The starting design was a 63-residue minibinder that laid two helices against its target, a DUF302 domain-containing protein.

Target sequence: MQYGYKKNLDLPFLEAVEKTKKELMNEGFGVLTEINLKATLKNKLGVDYPECIIFGACNPQFAYSSLLAENGISLFLPCNVVVQEEEGQVSVSTILPRILAKVIGNRRLSKISKIVEGKLKKVVDSVS

Starting binder: MSLKIRIVVAEAHIAANKKALKAYKQEKKEKGSKDPADDVLILALKGRIRFYKGELKALKKLS

Predicted structure:
């Protein structure tokens, strides 16, 4: 697993979740999926896991451009954005899209990924 | 992260994307939308389902 872009927040967990969704929408990302991992693991395994919500986020405009550049890219969209709490510290994080584009080796996709990464970093930086 | 937790995470992604796909297809049908961006979102959800099914298969071989 590649390192993502992560920011520690001075916010309660539920407030961080709501603000992350707002900032994703402000940057043109639709939230297609939402997984409450703590609840899921309690239900499936009886495990007490820290607060963790995983958003599947997709910007349709850039997703469409990416498909034109590389037909196989649908396997990697939408992007995961994670809000979690570890030992009382709330954080928001996302994977860096340019890393995925480098693995594929498509230069047009690398260009689009740089723009998308900039927007995802802005989302993370703007949650406060 | 334990192998059991990784399996549950992969299953959760599959379930969430399938639920979203079903709901989104129904909404698109009711609206009569012809927007190409809607088709991209459907393809993205299908691609994520295939990805996590592959992940799940690989994880189950390790267990």
């Amino acid at each position: 697993m590649q390192y993502g872009y992560k920011k520690n927040l001075d916010l309660p967990f539920l407030e961080a979740v709501e603000k992350t969704k707002k900032e994703l929408m402000n940057e043109g990302f639709g939230v297609l999926t939402e997984i409450n991992l703590k609840a899921t693991l309690k239900n499936k395994l009886g495990v007490d896991y820290p607060e963790c919500i995983i958003f599947g986020a997709c910007n349709p405009q850039f997703a469409y451009s990416s498909l034109l550049a590389e037909n196989g890219i649908s396997l990697f969209l939408p992007c995961n954005v994670v809000v979690q709490e570890e030992e009382g510290q709330v954080s928001v994080s996302t994977i860096l899209p340019r890393i995925l584009a480098k693995v594929i080796g498509n230069r047009r996709l690398s260009k689009i990924s740089k723009i998308v990464e900039g927007k995802l970093k802005k989302v993370v930086d703007s949650v406060s | 992260m334990s192998l059991k937790i990784r399996i549950v995470v992969a299953e959760a992604h599959i379930a969430a994307n399938k639920k979203a796909l079903k709901a989104y297809k129904q909404e698109k049908k009711e609206k009569g939308s012809k927007d190409p961006a809607d088709d991209v979102l459907i393809l993205a959800l299908k691609g994520r389902i295939r990805f996590y099914k592959g992940e799940l298969k690989a994880l189950k071989k390790l267990s």

On the binder's first helix, Ile5, Val8 and Val9 met a target helix carrying Leu37, Leu41, Lys44 and Leu45, while Ala12, His13 and Ala16 lay along the target strand bearing Thr33 and Ile35. On the second helix, Val40, Leu41, Ala44 and Leu45 covered a mostly nonpolar surface that included target Leu32, Cys58, Pro60, Ala63, Tyr64, Leu67 and Leu77. Binder Arg48 and Tyr52 hydrogen-bonded to target Asn80, and Arg48 also to the backbone of target Pro78. All the structures and binding changes described here were computed, not measured.

The first candidate, A12L, was predicted to leave a much poorer binder than the starting design. Binder Ala12 had rested against target Ile35, and with leucine there the complex could not be placed reliably. Alanine lets a helix approach a surface very closely, so the likely problem was a lack of room for the branched side chain.

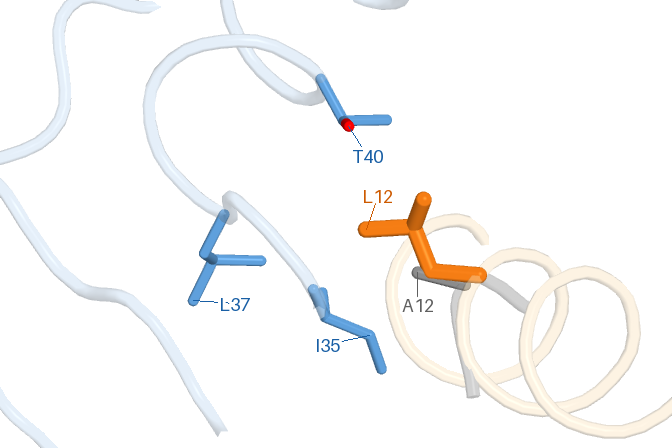
A12L near target Ile35, Leu37 and Thr40, with the old side chain in gray, the new one in orange and target residues in blue. These views use one predicted model apiece and draw its polar contacts as dashes; the text counts only contacts that most of the models share.

For N17Y+R50F, the predicted binding call was far weaker than the running best. Binder Asn17 had only grazed target Thr33, and Arg50 had brushed target Ser74 and Leu75. Aromatic rings can make use of such loose margins, but this pair yielded no dependable pose, and the blame could not be divided between them.

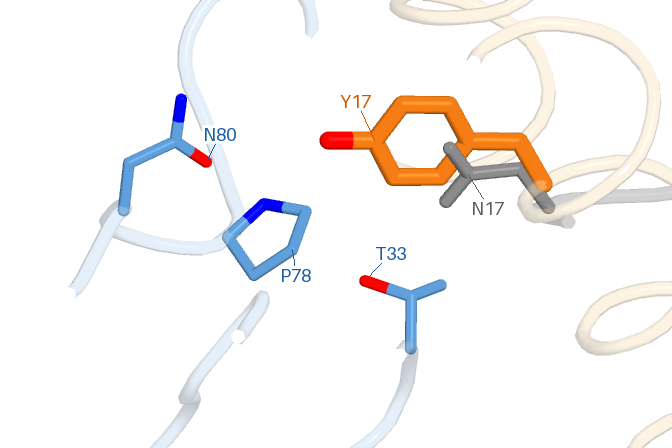
N17Y with target Thr33, Pro78 and Asn80.

V8M, set beside the running best, came out far worse in the prediction. Binder Val8 had nestled among target Leu41, Lys44 and Leu45, whereas the methionine version found no convincing placement. Both residues are hydrophobic, which suggests that shape mattered, with compact valine fitting where a longer, flexible chain did not.

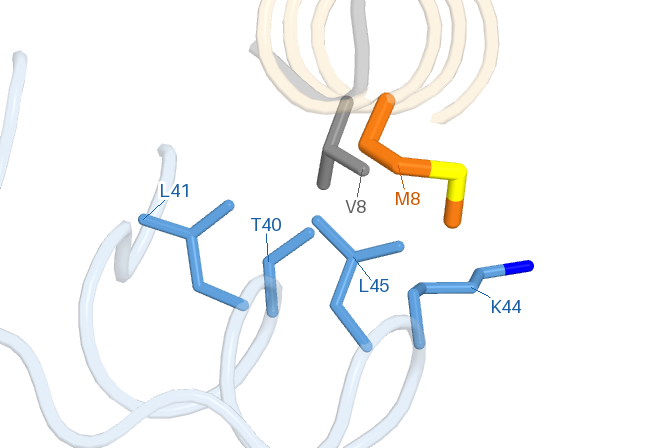
V8M among target Thr40, Leu41, Lys44 and Leu45.

Against the running best, A16S+A20L was expected to bind much more poorly. Binder Ala16 had sat on target Thr33 and Ile35, with Ala20 just reaching target Leu32 and Thr33. The modelled arrangement became uncertain after the change. Serine may have put a hydroxyl into a snug nonpolar contact, or leucine may have pushed the helix off the strand.

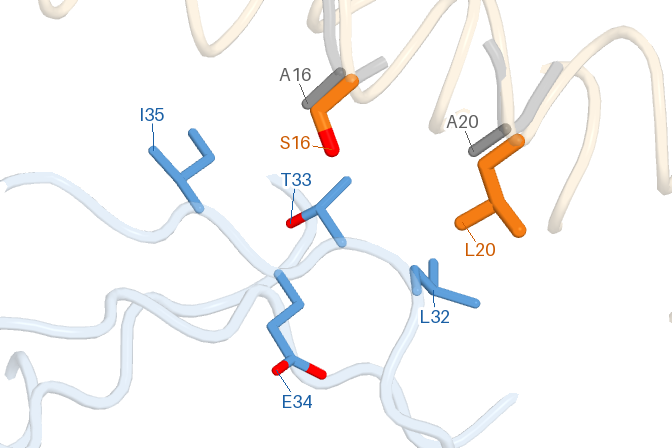
A16S+A20L alongside target Leu32, Thr33, Glu34 and Ile35.

With A12R, the computed call was a large loss of binding relative to the running best. The arginine kept alanine's contact with target Ile35 and also reached target Thr40, so the contacts alone did not explain the loss. Taken with the leucine result, it suggested that binder position 12 had little tolerance for bulk, and partly burying a charge may have added to the cost.

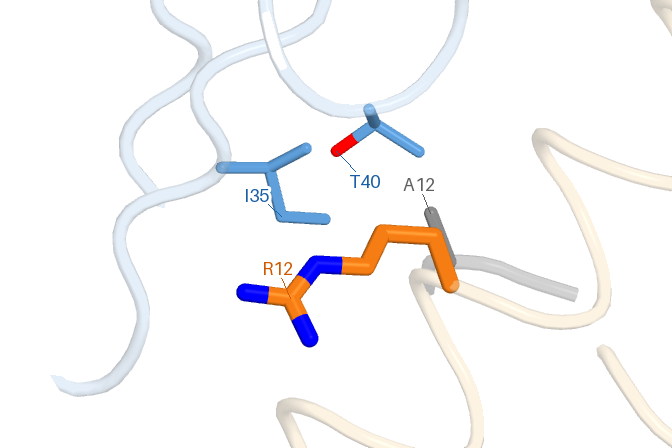
A12R with target Ile35 and Thr40.

I5R+A44G versus the running best was modelled as far worse. Binder Arg5 still touched target Leu41, as the isoleucine had. On the other helix, Ala44 had leaned on target Leu77, but glycine only skimmed that residue and Ser74, and binder Leu45 lost its contact with target Leu32. Glycine removes a methyl group and tends to destabilize helices, so it was a plausible cause, although the new charge at position 5 could also have contributed.

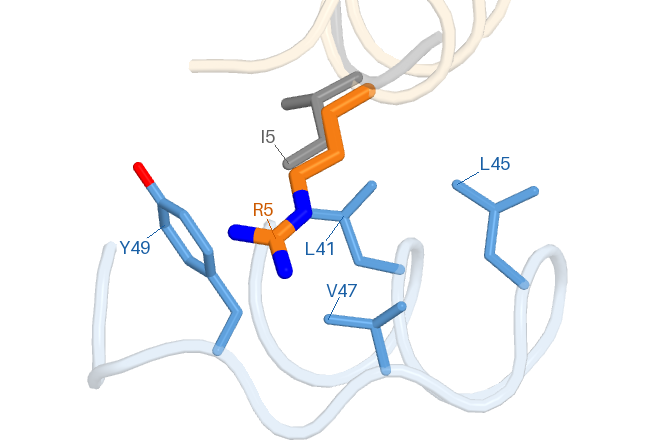
I5R near target Leu41, Leu45, Val47 and Tyr49.

Compared with the running best, A44L was predicted to give a much weaker binder. The contact between binder Ala44 and target Leu77 gave way to a complex with no trustworthy pose. The surroundings were largely nonpolar, so leucine probably failed on size or shape rather than polarity.

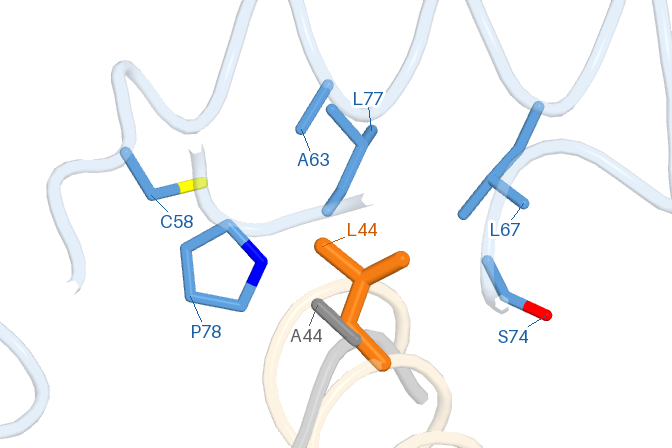
A44L amid target Cys58, Ala63, Leu67, Ser74, Leu77 and Pro78.

For L43N, the predicted binding call was an improvement on the running best. Binder Leu43 had made only glancing contact with target Leu67 and Ser74, while asparagine settled against target Phe76. Binder Ala44 now met Phe76 too, pointing to a small local rearrangement. Asparagine made no hydrogen bond to the target, so a reasonable inference is that a compact polar residue fitted this edge better than a poorly buried leucine. L43N was carried forward into the new running best.

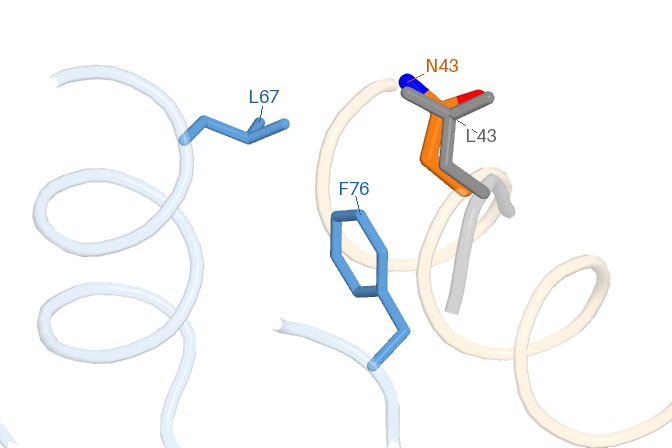
L43N with target Leu67 and Phe76.

A12K+A44G, weighed against that running best, was computed to be far worse. Binder Ala12 had been in contact with target Ile35 and Ala44 with target Phe76, and the variant had no reliable docking. Lysine repeated the pattern of a long side chain at position 12, while glycine stripped the side chain from position 44. Either could have been enough.

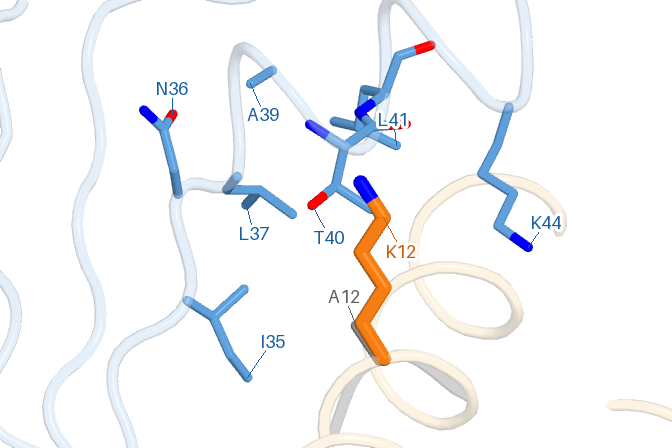
A12K, laid onto the earlier design's pose, with target Ile35, Asn36, Leu37, Ala39, Thr40, Leu41 and Lys44.

Against the running best, L45T was predicted to leave a far poorer binder. Binder Leu45 had pressed against target Leu32, which threonine could scarcely reach. This position apparently needed the length and hydrophobicity of leucine, and threonine is also less at home in a helix.

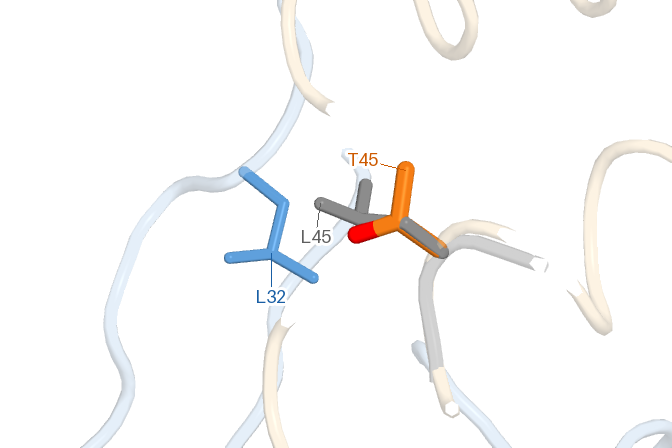
L45T opposite target Leu32.

For Y52F, modelled binding was greatly weakened relative to the running best. Binder Tyr52 had hydrogen-bonded to target Asn80, and phenylalanine kept no lasting contact with the target. Because the two residues differ only by a hydroxyl, this was good evidence that the hydrogen bond mattered and that the ring alone could not replace it.

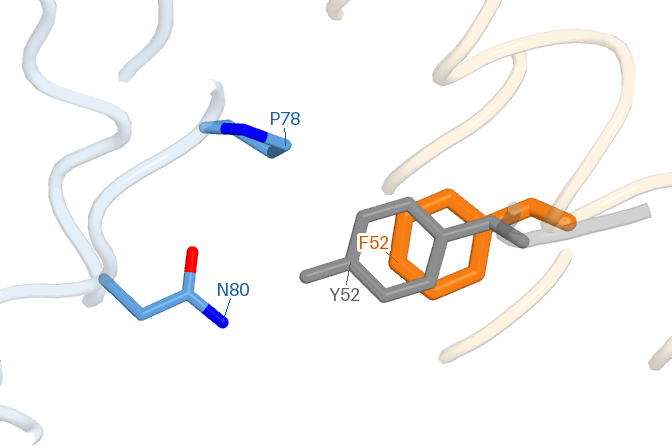
Y52F with target Pro78 and Asn80.

L41A+R48M versus the running best came out far worse in the calculation. Binder Leu41 had covered target Pro60, whereas alanine merely brushed target Leu32. Binder Arg48 had lain against target Gly56 and Pro78 while hydrogen-bonding to Asn80. Methionine touched Leu77 and Pro78 but lost that bond. A hydrophobic contact and a polar one disappeared together, so their separate costs were unknown.

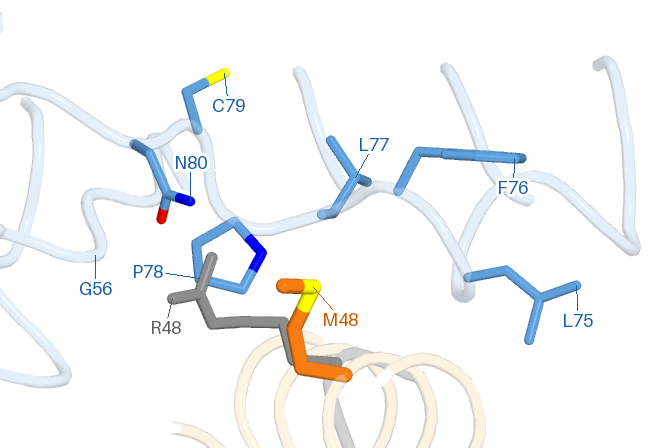
R48M with target Gly56, Leu75, Phe76, Leu77, Pro78, Cys79 and Asn80.

R48L on its own was also predicted to make a much poorer binder than the running best. Like methionine, leucine contacted target Leu77 and Pro78 while giving up Gly56 and the bond to Asn80. With binder Leu41 intact, this showed that replacing Arg48 could be costly by itself. Arginine probably suited the site because its stem could lie along the proline while its tip donated a hydrogen bond.

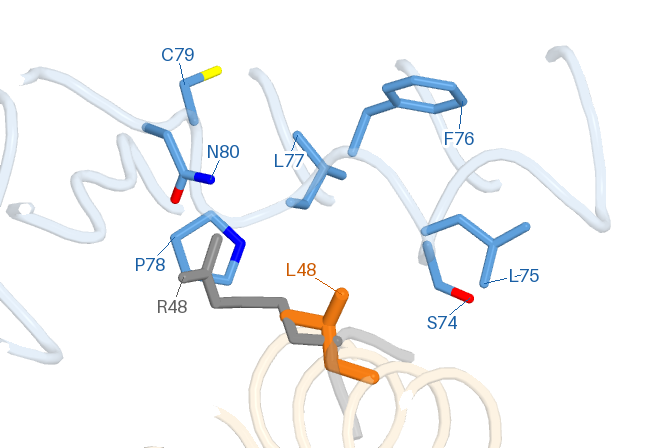
R48L with target Ser74, Leu75, Phe76, Leu77, Pro78, Cys79 and Asn80.

For K25Q+A44V, the computed call was stronger binding than the running best. Binder position 25 had no persistent target contact as either lysine or glutamine. At position 44, alanine's contact with target Phe76 was exchanged for valine's with Cys58, and binder Arg50 came to rest on target Leu75. Valine may have filled a space too tight for the longer leucine, though leucine had been tested before L43N was present. A44V was the likelier contributor, but it was not tested alone. Both substitutions joined L43N in the running best.

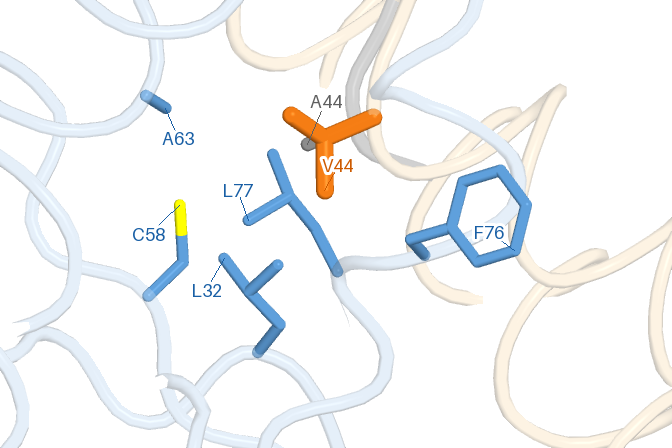
A44V amid target Leu32, Cys58, Ala63, Phe76 and Leu77.

N17Y+K60E, set against the updated running best, was predicted to be far worse. Binder Tyr17 engaged target Thr33 and Pro78, where asparagine had only grazed Thr33, and position 60 stayed clear of the target in both forms. Elsewhere, binder Phe51 met target Leu75 and Arg48 bonded to its backbone. However, binder Val9 lost target Leu37, Ala12 lost Ile35, and Val44 moved from Cys58 to Leu77. The ring may have levered the first helix out of position, although an effect of the charge reversal could not be excluded.

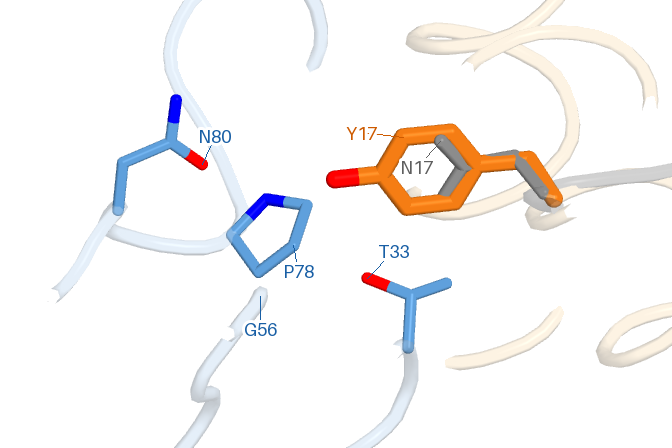
N17Y, from N17Y+K60E, with target Thr33, Gly56, Pro78 and Asn80.

Against the running best, N17Y+A37I was expected to leave a much weaker binder. Tyr17 again reached target Thr33 and Pro78, and binder Ile37 met target Pro60 and Gln61, where alanine had held no stable contact. Binder Arg48 turned to target Phe76 and the Leu75 backbone, losing its bond to Asn80. Once more, binder Ala12 left target Ile35 and Val44 shifted from Cys58 to Leu77. Seeing similar displacement with different partner substitutions cast suspicion on the tyrosine, though it was never isolated.

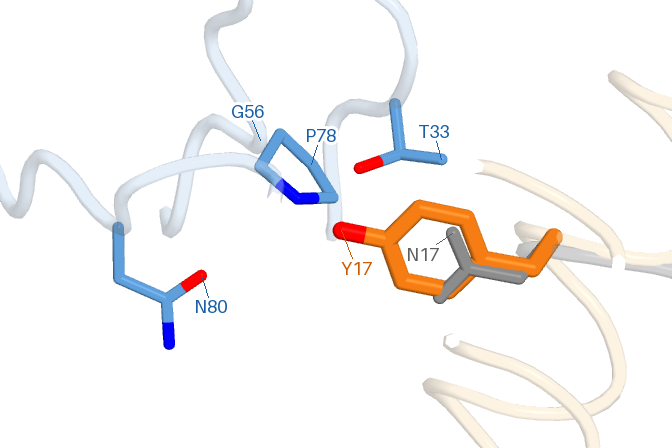
N17Y, from N17Y+A37I, with target Thr33, Gly56, Pro78 and Asn80.

The best design overall therefore carried K25Q+L43N+A44V. It was predicted to bind far better than the starting design, and its interface was modelled with confidence.

Final binder: MSLKIRIVVAEAHIAANKKALKAYQQEKKEKGSKDPADDVLINVLKGRIRFYKGELKALKKLS

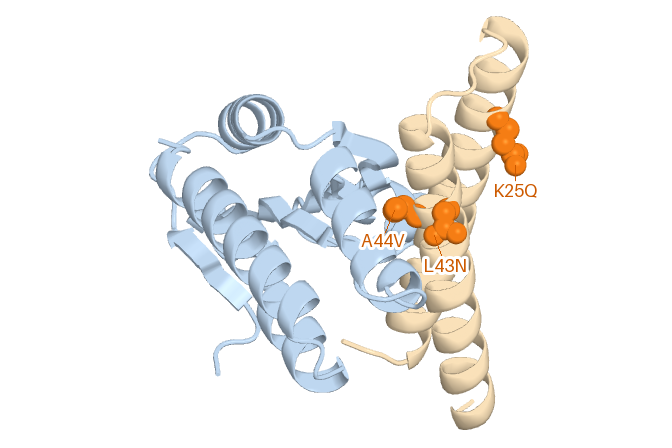
The whole final complex, with the target in pale blue, the binder in pale orange and the side chains that differ from the start as orange spheres.

On the binder's first helix, the predictions favored a close fit made with compact side chains: valine at position 8 against target Leu41, Lys44 and Leu45, and alanine at 12 against target Ile35. Binder Ile5, Val9, His13 and Ala16 completed that face, although none was varied alone. On the second helix, they favored the design with asparagine at the edge position 43 and valine at 44 against target Cys58. Leucine at 45 reached target Leu32, while binder Val40 and Leu41 covered the patch around target Pro60, Ala63, Tyr64 and Leu67. The main polar requirement was at target Asn80, where the predictions favored hydrogen bonds from both Arg48 and Tyr52.

They disfavored longer side chains at binder positions 8 and 12, leucine at 44, threonine at 45, and nonpolar replacements at 48 or 52. Pairs containing glycine at 44 or tyrosine at 17 also fared badly. In these models, reaching more of the target did not pay when it came at the expense of the close fit along Ile35 or the bonds to Asn80.